# Substitutions in a minibinder against a BsuPI domain protein

The target was an intracellular proteinase inhibitor BsuPI domain-containing protein from Verrucomicrobiota.

Target sequence: MIRQAIIFSIVLATASGLLAQETTPEPPATPVATPTPITTTTLQKRGVIGRIFHPFSSSEVLPKYNDRKLRGLIVDLQVSPQPVRLSEVRQIEVKLTVTNMGSHMIPLDFPTDQRIEIQLVNSADAVLTKWSENHAIKEKPGTVLINPGEHVEYKENIATRDLTPGKVFTADVFFPRYPELHIRQKFLTEP

Starting binder: QAYYAASDDEGGEGESAQERLRRLLYRLIREANELLNRSDNRRERRRIRRIRSILFAIFERFFN

Predicted structure:
Amino acid sequence: MIRQAIIFSIVLATASGLLAQETTPEPPATPVATPTPITTTTLQKRGVIGRIFHPFSSSEVLPKYNDRKLRGLIVDLQVSPQPVRLSEVRQIEVKLTVTNMGSHMIPLDFPTDQRIEIQLVNSADAVLTKWSENHAIKEKPGTVLINPGEHVEYKENIATRDLTPGKVFTADVFFPRYPELHIRQKFLTEP
Amino acid sequence: QAYYAASDDEGGEGESAQERLRRLLYRLIREANELLNRSDNRRERRRIRRIRSILFAIFERFFN
């Protein structure tokens, strides 16, 4: 299995940027020479510096942060399972990871116990399902501190009952208190 | 079932080019998701996510 992963990475690399997980020259544009090899040279371990140069989204342009104190945070979103077979699952899991790639601790303050909101949106941008409408939210303020190189993860499930099979939908995930920390990911449904 | 367009090749069951594209997109999106599940490399993950985004855009164009 490990050999398969290595071979696959080699095939995926560009001709010269043959990443291979370790020696790839970075892509042009703000390249980062990060061979974050899986086996890895530890560039991975917990907010390695190499990540600082990755503006990232799962395929969408990240909004620019107007709030200067949020600078340095990056977000990653995973939606599972994919594809979403509606005959087999009645909810999907969203995992949002926020990583501090900056050099200063960033505090996030929350007025309730809600951290993230999830909206399932169709291709016409109509909201079909909203996580907070099916969950009790208590007025329990809290603060999360994210030190340089650290990350926090939020996992929540959201129901699929309003989705139809054979179409692409969007999971729109954000922090209500910090709407600039916002990311969308498309997923495909099946019968 | 009615076909919307003329069938493309005959061979098969009168499957249209559009239906073949749909099946191809399903397979490619599944493969992209599997690669993302196995990859820890951030540059590789970013490339795969970009490819997946294109596949979703094509799917939406023709099938949503």

All structures were generated by modeling, and all binding effects were predicted from them, not measured.

## R22→T/R43→N

The binder with R22→T/R43→N was predicted to underperform the starting design, which remained the running best. In helix 2, R22 had hydrogen-bonded to the backbone of target G166, a bond the shorter threonine did not make. Position 43, in helix 3, had no stable contact with either side chain. The lost bond was a plausible cause, although neither substitution was tested alone.

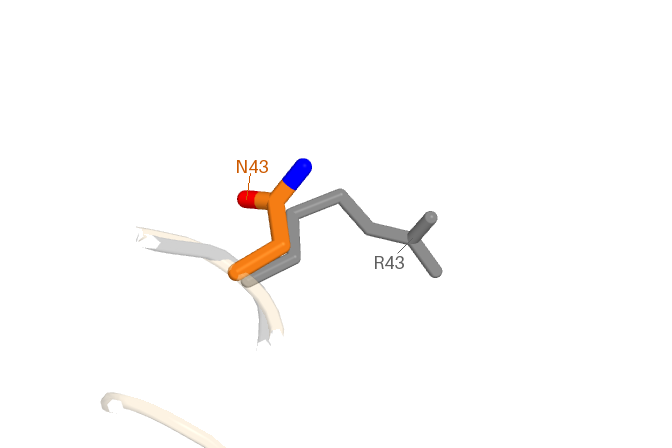
R43→N is shown with no target residue nearby; close-ups draw old side chains gray, new ones orange and target residues blue. Each close-up shows one of several predicted models, with close polar atoms joined by dashes; the description keeps to bonds found in a majority of the models.

## S53→N

Modeling suggested that, upon S53→N, the binder gained affinity, and this design became the running best. Neither residue at this helix 3 position touched the target consistently. The binder settled differently, but its contacts did not explain the gain.

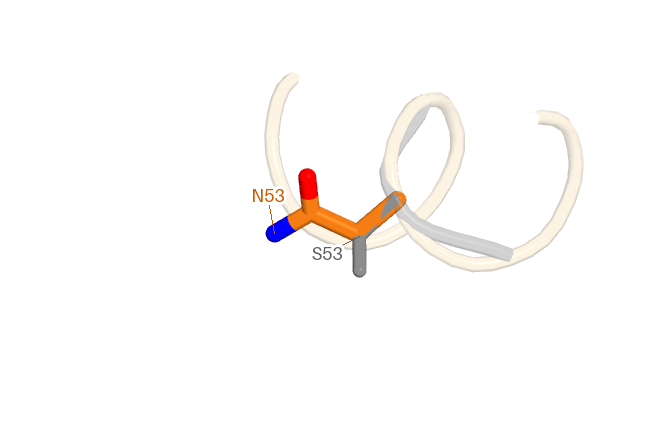
S53→N is shown with no target residue close enough to draw.

## A57→N

For A57→N, the prediction was better binding, and the substitution was carried forward. Alanine, in helix 3, had made no lasting contact, whereas asparagine hydrogen-bonded to target K186 in an adjusted pose. An amide oxygen can accept a bond from lysine, which probably accounted for the gain.

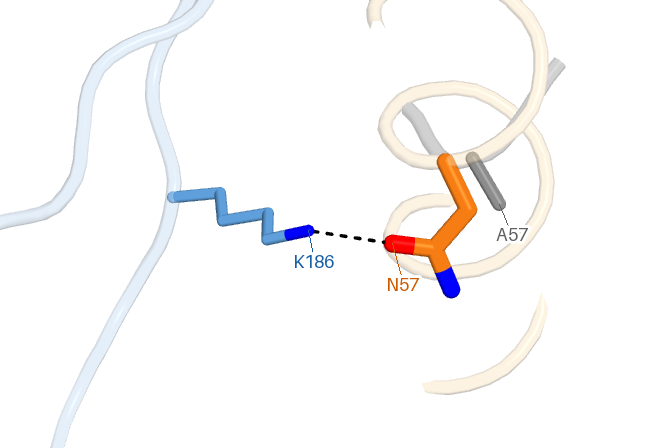
A57→N is shown with target K186.

## N33→S

The N33→S variant was computed to be about neutral and was not adopted. Both side chains rested against Q82 in a target loop, so this helix 2 contact apparently tolerated a smaller polar residue. Binder N53 gained a hydrogen bond to target Q185, without evident benefit.

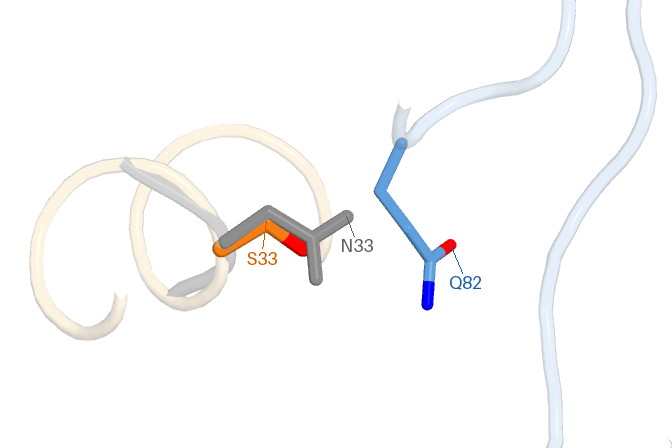
N33→S is shown with target Q82.

## F59→L/E60→Y

The binder with F59→L/E60→Y was predicted to fall far short of the running best. In helix 3, F59 had covered target G166, V168 and L188, while E60 had touched target S123 and V168 and formed a salt bridge with K186. The variant could not be placed reliably, so its contacts were unknown. Shrinking a hydrophobic side chain and removing the charge opposite K186 could each have contributed.

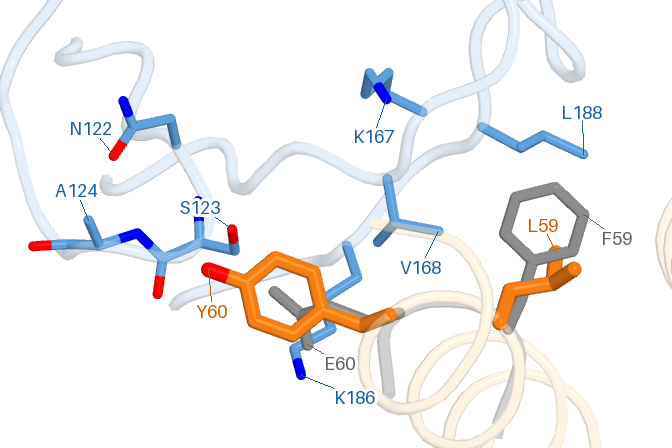
F59→L/E60→Y is overlaid on the earlier pose, with target residues including S123, V168, K186 and L188.

## R30→Q/N64→D

Modeling suggested that, upon R30→Q/N64→D, the binder lost much of its affinity, and the design was set aside. R30, in helix 2, had formed a salt bridge with target E190 despite lying near the like-charged R85; glutamine only leaned against target P83.

At the binder's C-terminus, aspartate kept the packing and backbone hydrogen bond that N64 had made with target V168, and added a bond to S123. However, it lost both packing and a backbone-mediated bond with target K167. New contacts from binder N33 and R45 evidently did not compensate, and the two substitutions could not be separated.

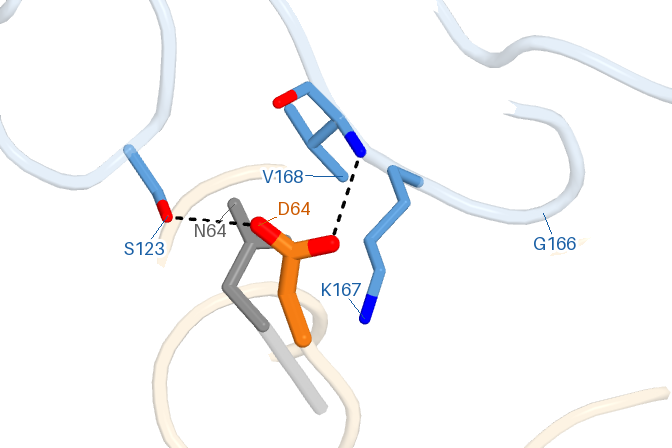
N64→D is shown with target S123, G166, K167 and V168.

## Y3→F/E34→L

For Y3→F/E34→L, binding was likely unchanged, and the running best stood. Neither position 3, in the binder's N-terminal loop, nor position 34, in helix 2, engaged the target before or after. A salt bridge between binder R46 and target E60 disappeared at no apparent cost.

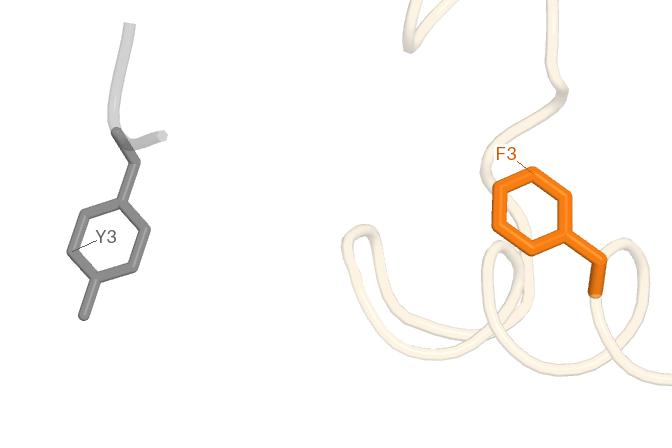
Y3→F is shown with no target residue in range.

## R49→S/F59→Q

The R49→S/F59→Q variant was predicted to be detrimental and was dropped. Serine gave up the salt bridge from helix 3 to target D76. Glutamine still touched target V168 and L188 but no longer G166, and binder Y26 also lost contact with L188. Either the missing charge pair or a polar amide on this hydrophobic patch could have been responsible.

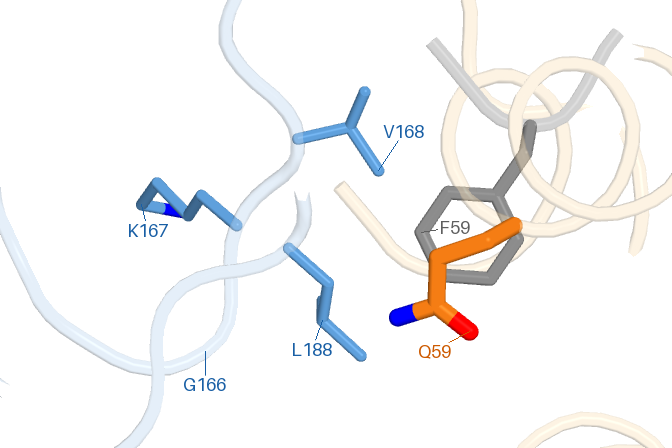
F59→Q is shown with target G166, K167, V168 and L188.

## N64→F

The binder with N64→F was expected to bind far more weakly than the running best, which was retained. Asparagine had nestled against target K167 and V168 and hydrogen-bonded to both, whereas the variant yielded no dependable pose. This single substitution suggested that a bulky ring unable to form side-chain hydrogen bonds did not suit the site.

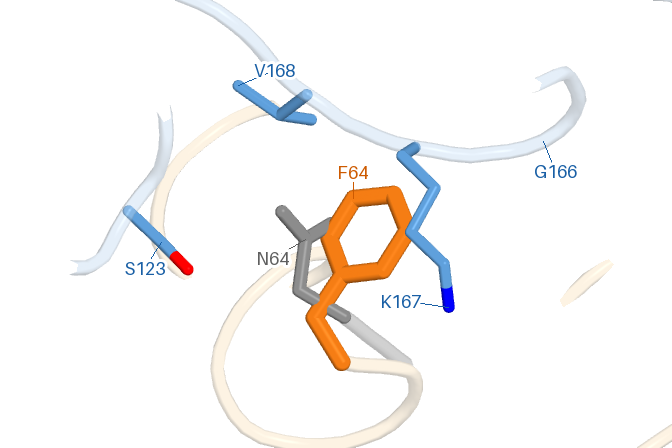
N64→F is overlaid on the earlier pose, with target S123, G166, K167 and V168.

## R49→K/R52→L

Modeling suggested that, upon R49→K/R52→L, the binder gained affinity, and both helix 3 substitutions were carried forward. Lysine preserved the salt bridge to target D76 and added a hydrogen bond to the L77 backbone. Leucine gave up the bond from R52 to target Q82 and found no stable partner.

As the binder repositioned, helix 2 gained hydrogen bonds from Y26 to the target T189 backbone, from N33 to the Q82 backbone and from N37 to Q78. The benefit may have come from this broader fit and could not be assigned to either substitution.

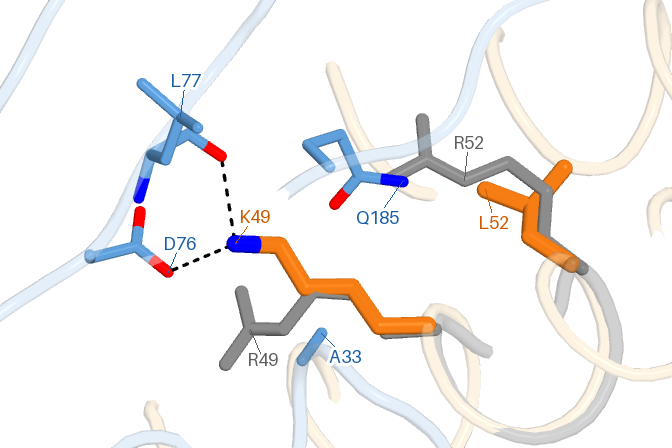
R49→K/R52→L is shown with target A33, D76, L77 and Q185.

## R45→K/N64→I

For R45→K/N64→I, the prediction was much worse binding, and neither substitution was kept. In helix 3, lysine maintained the salt bridge to target D76 but lost arginine's hydrogen bond to Q78. Isoleucine merely grazed target K167, forfeiting the bonds to K167 and V168. This resembled the phenylalanine result at position 64, although R45→K may have added to the loss.

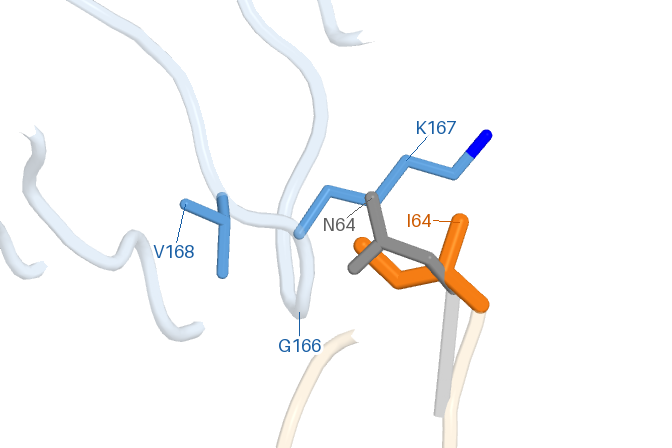
N64→I is shown with target G166, K167 and V168.

## K49→H/L55→R

The K49→H/L55→R variant was computed to be unfavorable and was not pursued. Histidine hydrogen-bonded to the target L77 backbone and Q185 but, being mostly uncharged, lost the D76 salt bridge. At position 55 in helix 3, leucine's contact with target V11 gave way to arginine lying against T14 and L18 and bonding to the T14 backbone.

Binder Y26 exchanged its bond to target T189 for one to E190, and binder R30 lost its contacts with P83 and E190. The two lost salt bridges may have outweighed the new bonds.

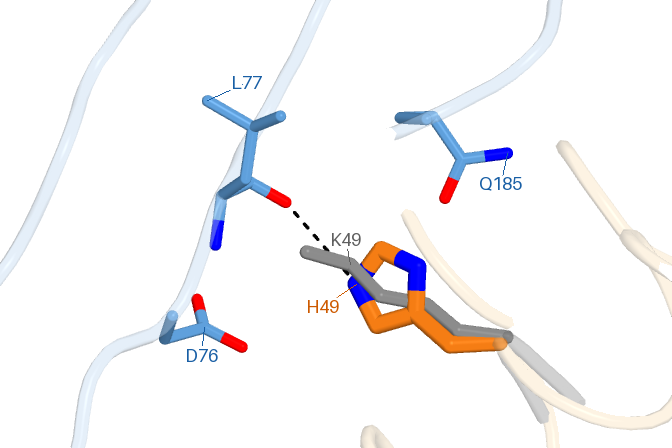
K49→H is shown with target D76, L77 and Q185.

## R50→A

The binder with R50→A was predicted to match the running best, which stayed in place. Neither side chain at this helix 3 position held a target contact, consistent with the arginine being dispensable.

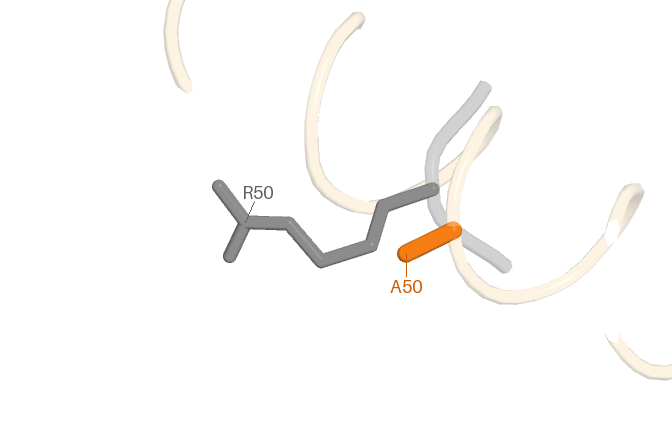
R50→A is shown with no target residue nearby.

## L21→Q/L55→F

Modeling suggested that, upon L21→Q/L55→F, the binder lost affinity, so the design was discarded. Glutamine, in helix 2, touched target I7 where leucine had made no steady contact, and phenylalanine met target T14 instead of V11. Binder R22 bonded to the target G166 backbone, but binder N64 lost its backbone bond to K167. That loss, or weaker packing within the binder without L21, may have mattered.

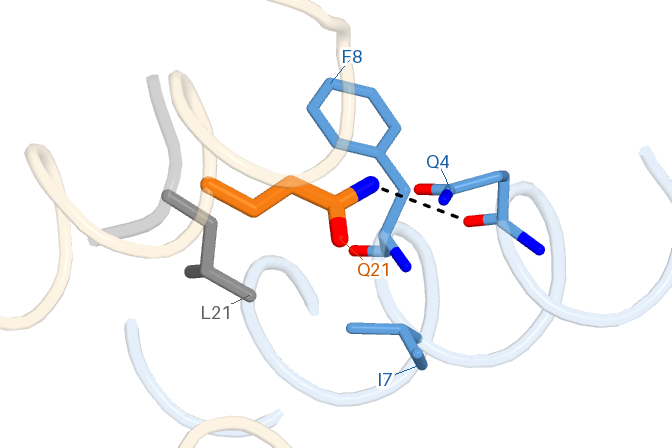
L21→Q is shown with target Q4, I7 and F8.

## L21→H/N37→S

For L21→H/N37→S, worse binding was likely, and the running best was unchanged. Histidine, like leucine, had no stable target partner. Serine only brushed target Q78, to which N37 had hydrogen-bonded, and binder F56 lost contact with target Q82. New bonds from binder R22 and N64 apparently did not offset this. Both polar replacements of L21 accompanied predicted losses, but neither was isolated.

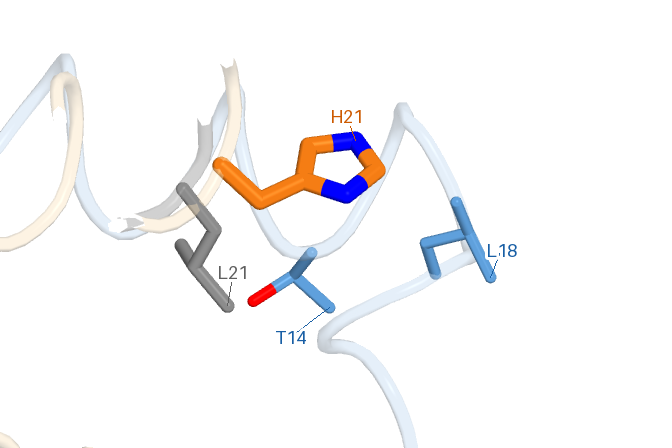
L21→H is shown with target T14 and L18.

## R50→S/N64→E

The R50→S/N64→E variant was predicted to be inconsequential and was not adopted. Position 50 again made no lasting contact. Glutamate lost the backbone-mediated bond to target K167 but still lay against that residue and bonded to the V168 backbone, while binder Y26 gained contact with target P83.

Negative charge at position 64 was therefore tolerated here. Unlike the aspartate and isoleucine designs, this one kept both K167 packing and the V168 bond, suggesting that the combination mattered.

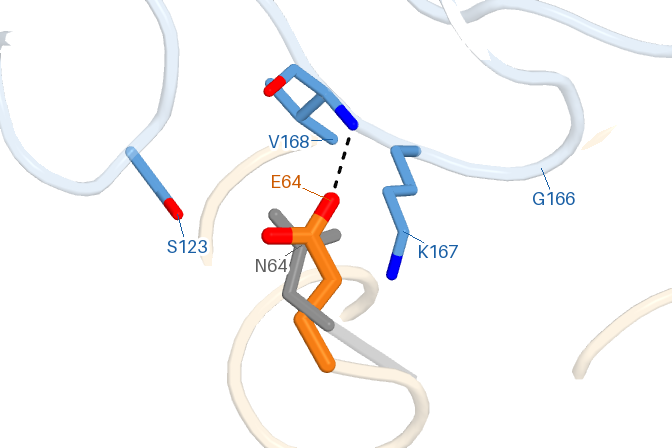
N64→E is shown with target S123, G166, K167 and V168.

## R50→Q

The binder with R50→Q was expected to perform about as well as the running best and did not replace it. Glutamine reached target L18, which arginine had not, but this contact appeared to add little.

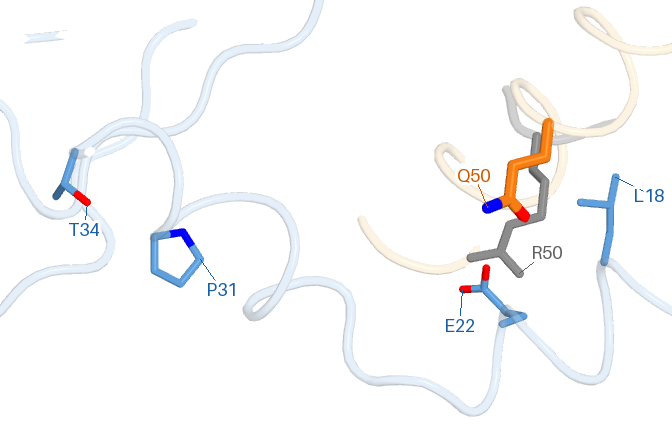
R50→Q is shown with target L18, E22, P31 and T34.

## R50→Y/F56→L

Modeling suggested that, upon R50→Y/F56→L, the binder gained affinity, and both substitutions were kept. Tyrosine made no consistent target contact. In helix 3, leucine retained phenylalanine's contacts with target K186, F187 and L188 but released Q82 and V168, and binder N53 gained a hydrogen bond to target Q185.

The smaller side chain may have seated the helix better against this strand. Other replacements of R50 had been neutral, which pointed toward F56→L, but a contribution from tyrosine was not excluded.

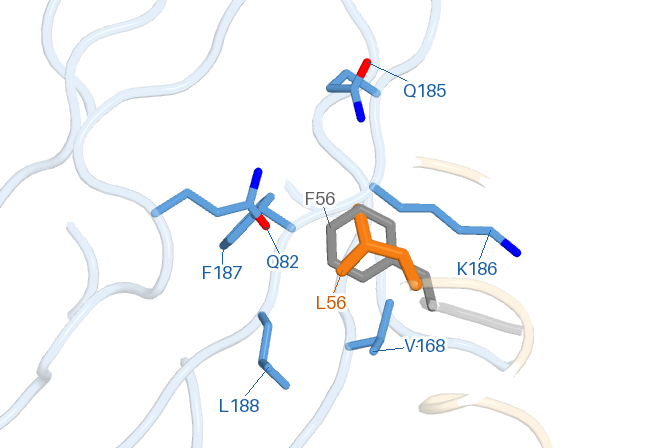
F56→L is shown with target Q82, V168, Q185, K186, F187 and L188.

## Final design

The best design overall carried R49→K/R50→Y/R52→L/S53→N/F56→L/A57→N. It was predicted to bind far better than the starting binder, with a confidently modeled interface.

Final binder: QAYYAASDDEGGEGESAQERLRRLLYRLIREANELLNRSDNRRERRRIKYILNILLNIFERFFN

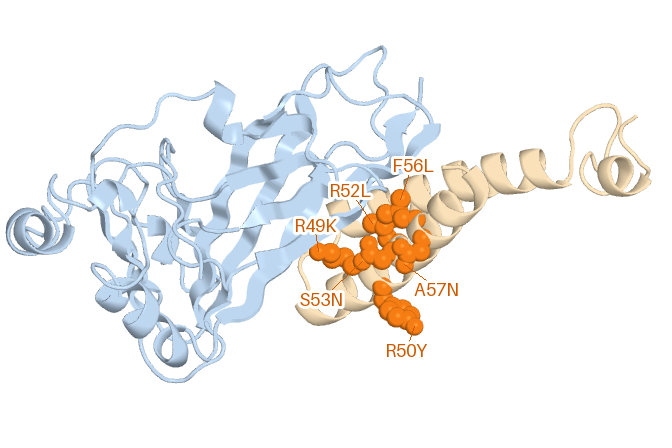
The final complex is shown with the target pale blue, the binder pale orange and side chains that differ from the start as orange spheres.

## What the predictions favored

The predictions favored hydrophobic cover over the target strands bearing V168 and L188, supplied by binder F59, L56 and Y26. Polar partners surrounded this patch: binder N57 and E60 for target K186, N53 for Q185, R30 for E190, and N37 and R45 for Q78. Target D76 was met by positive side chains at binder positions 45 and 49. At the C-terminus, the preference was for a polar residue that both lay against target K167 and bonded to the V168 backbone, as asparagine and glutamate did.

The clearest feature to avoid was a bulky hydrophobic residue at binder position 64. Designs that put aspartate there, removed the charge at 30, 49 or 60, shortened N37, or replaced L21, R22, R45, L55 or F59 also had weaker predicted binding, although each carried a second substitution. Binder positions 3, 33, 34 and 50 tolerated the changes tried.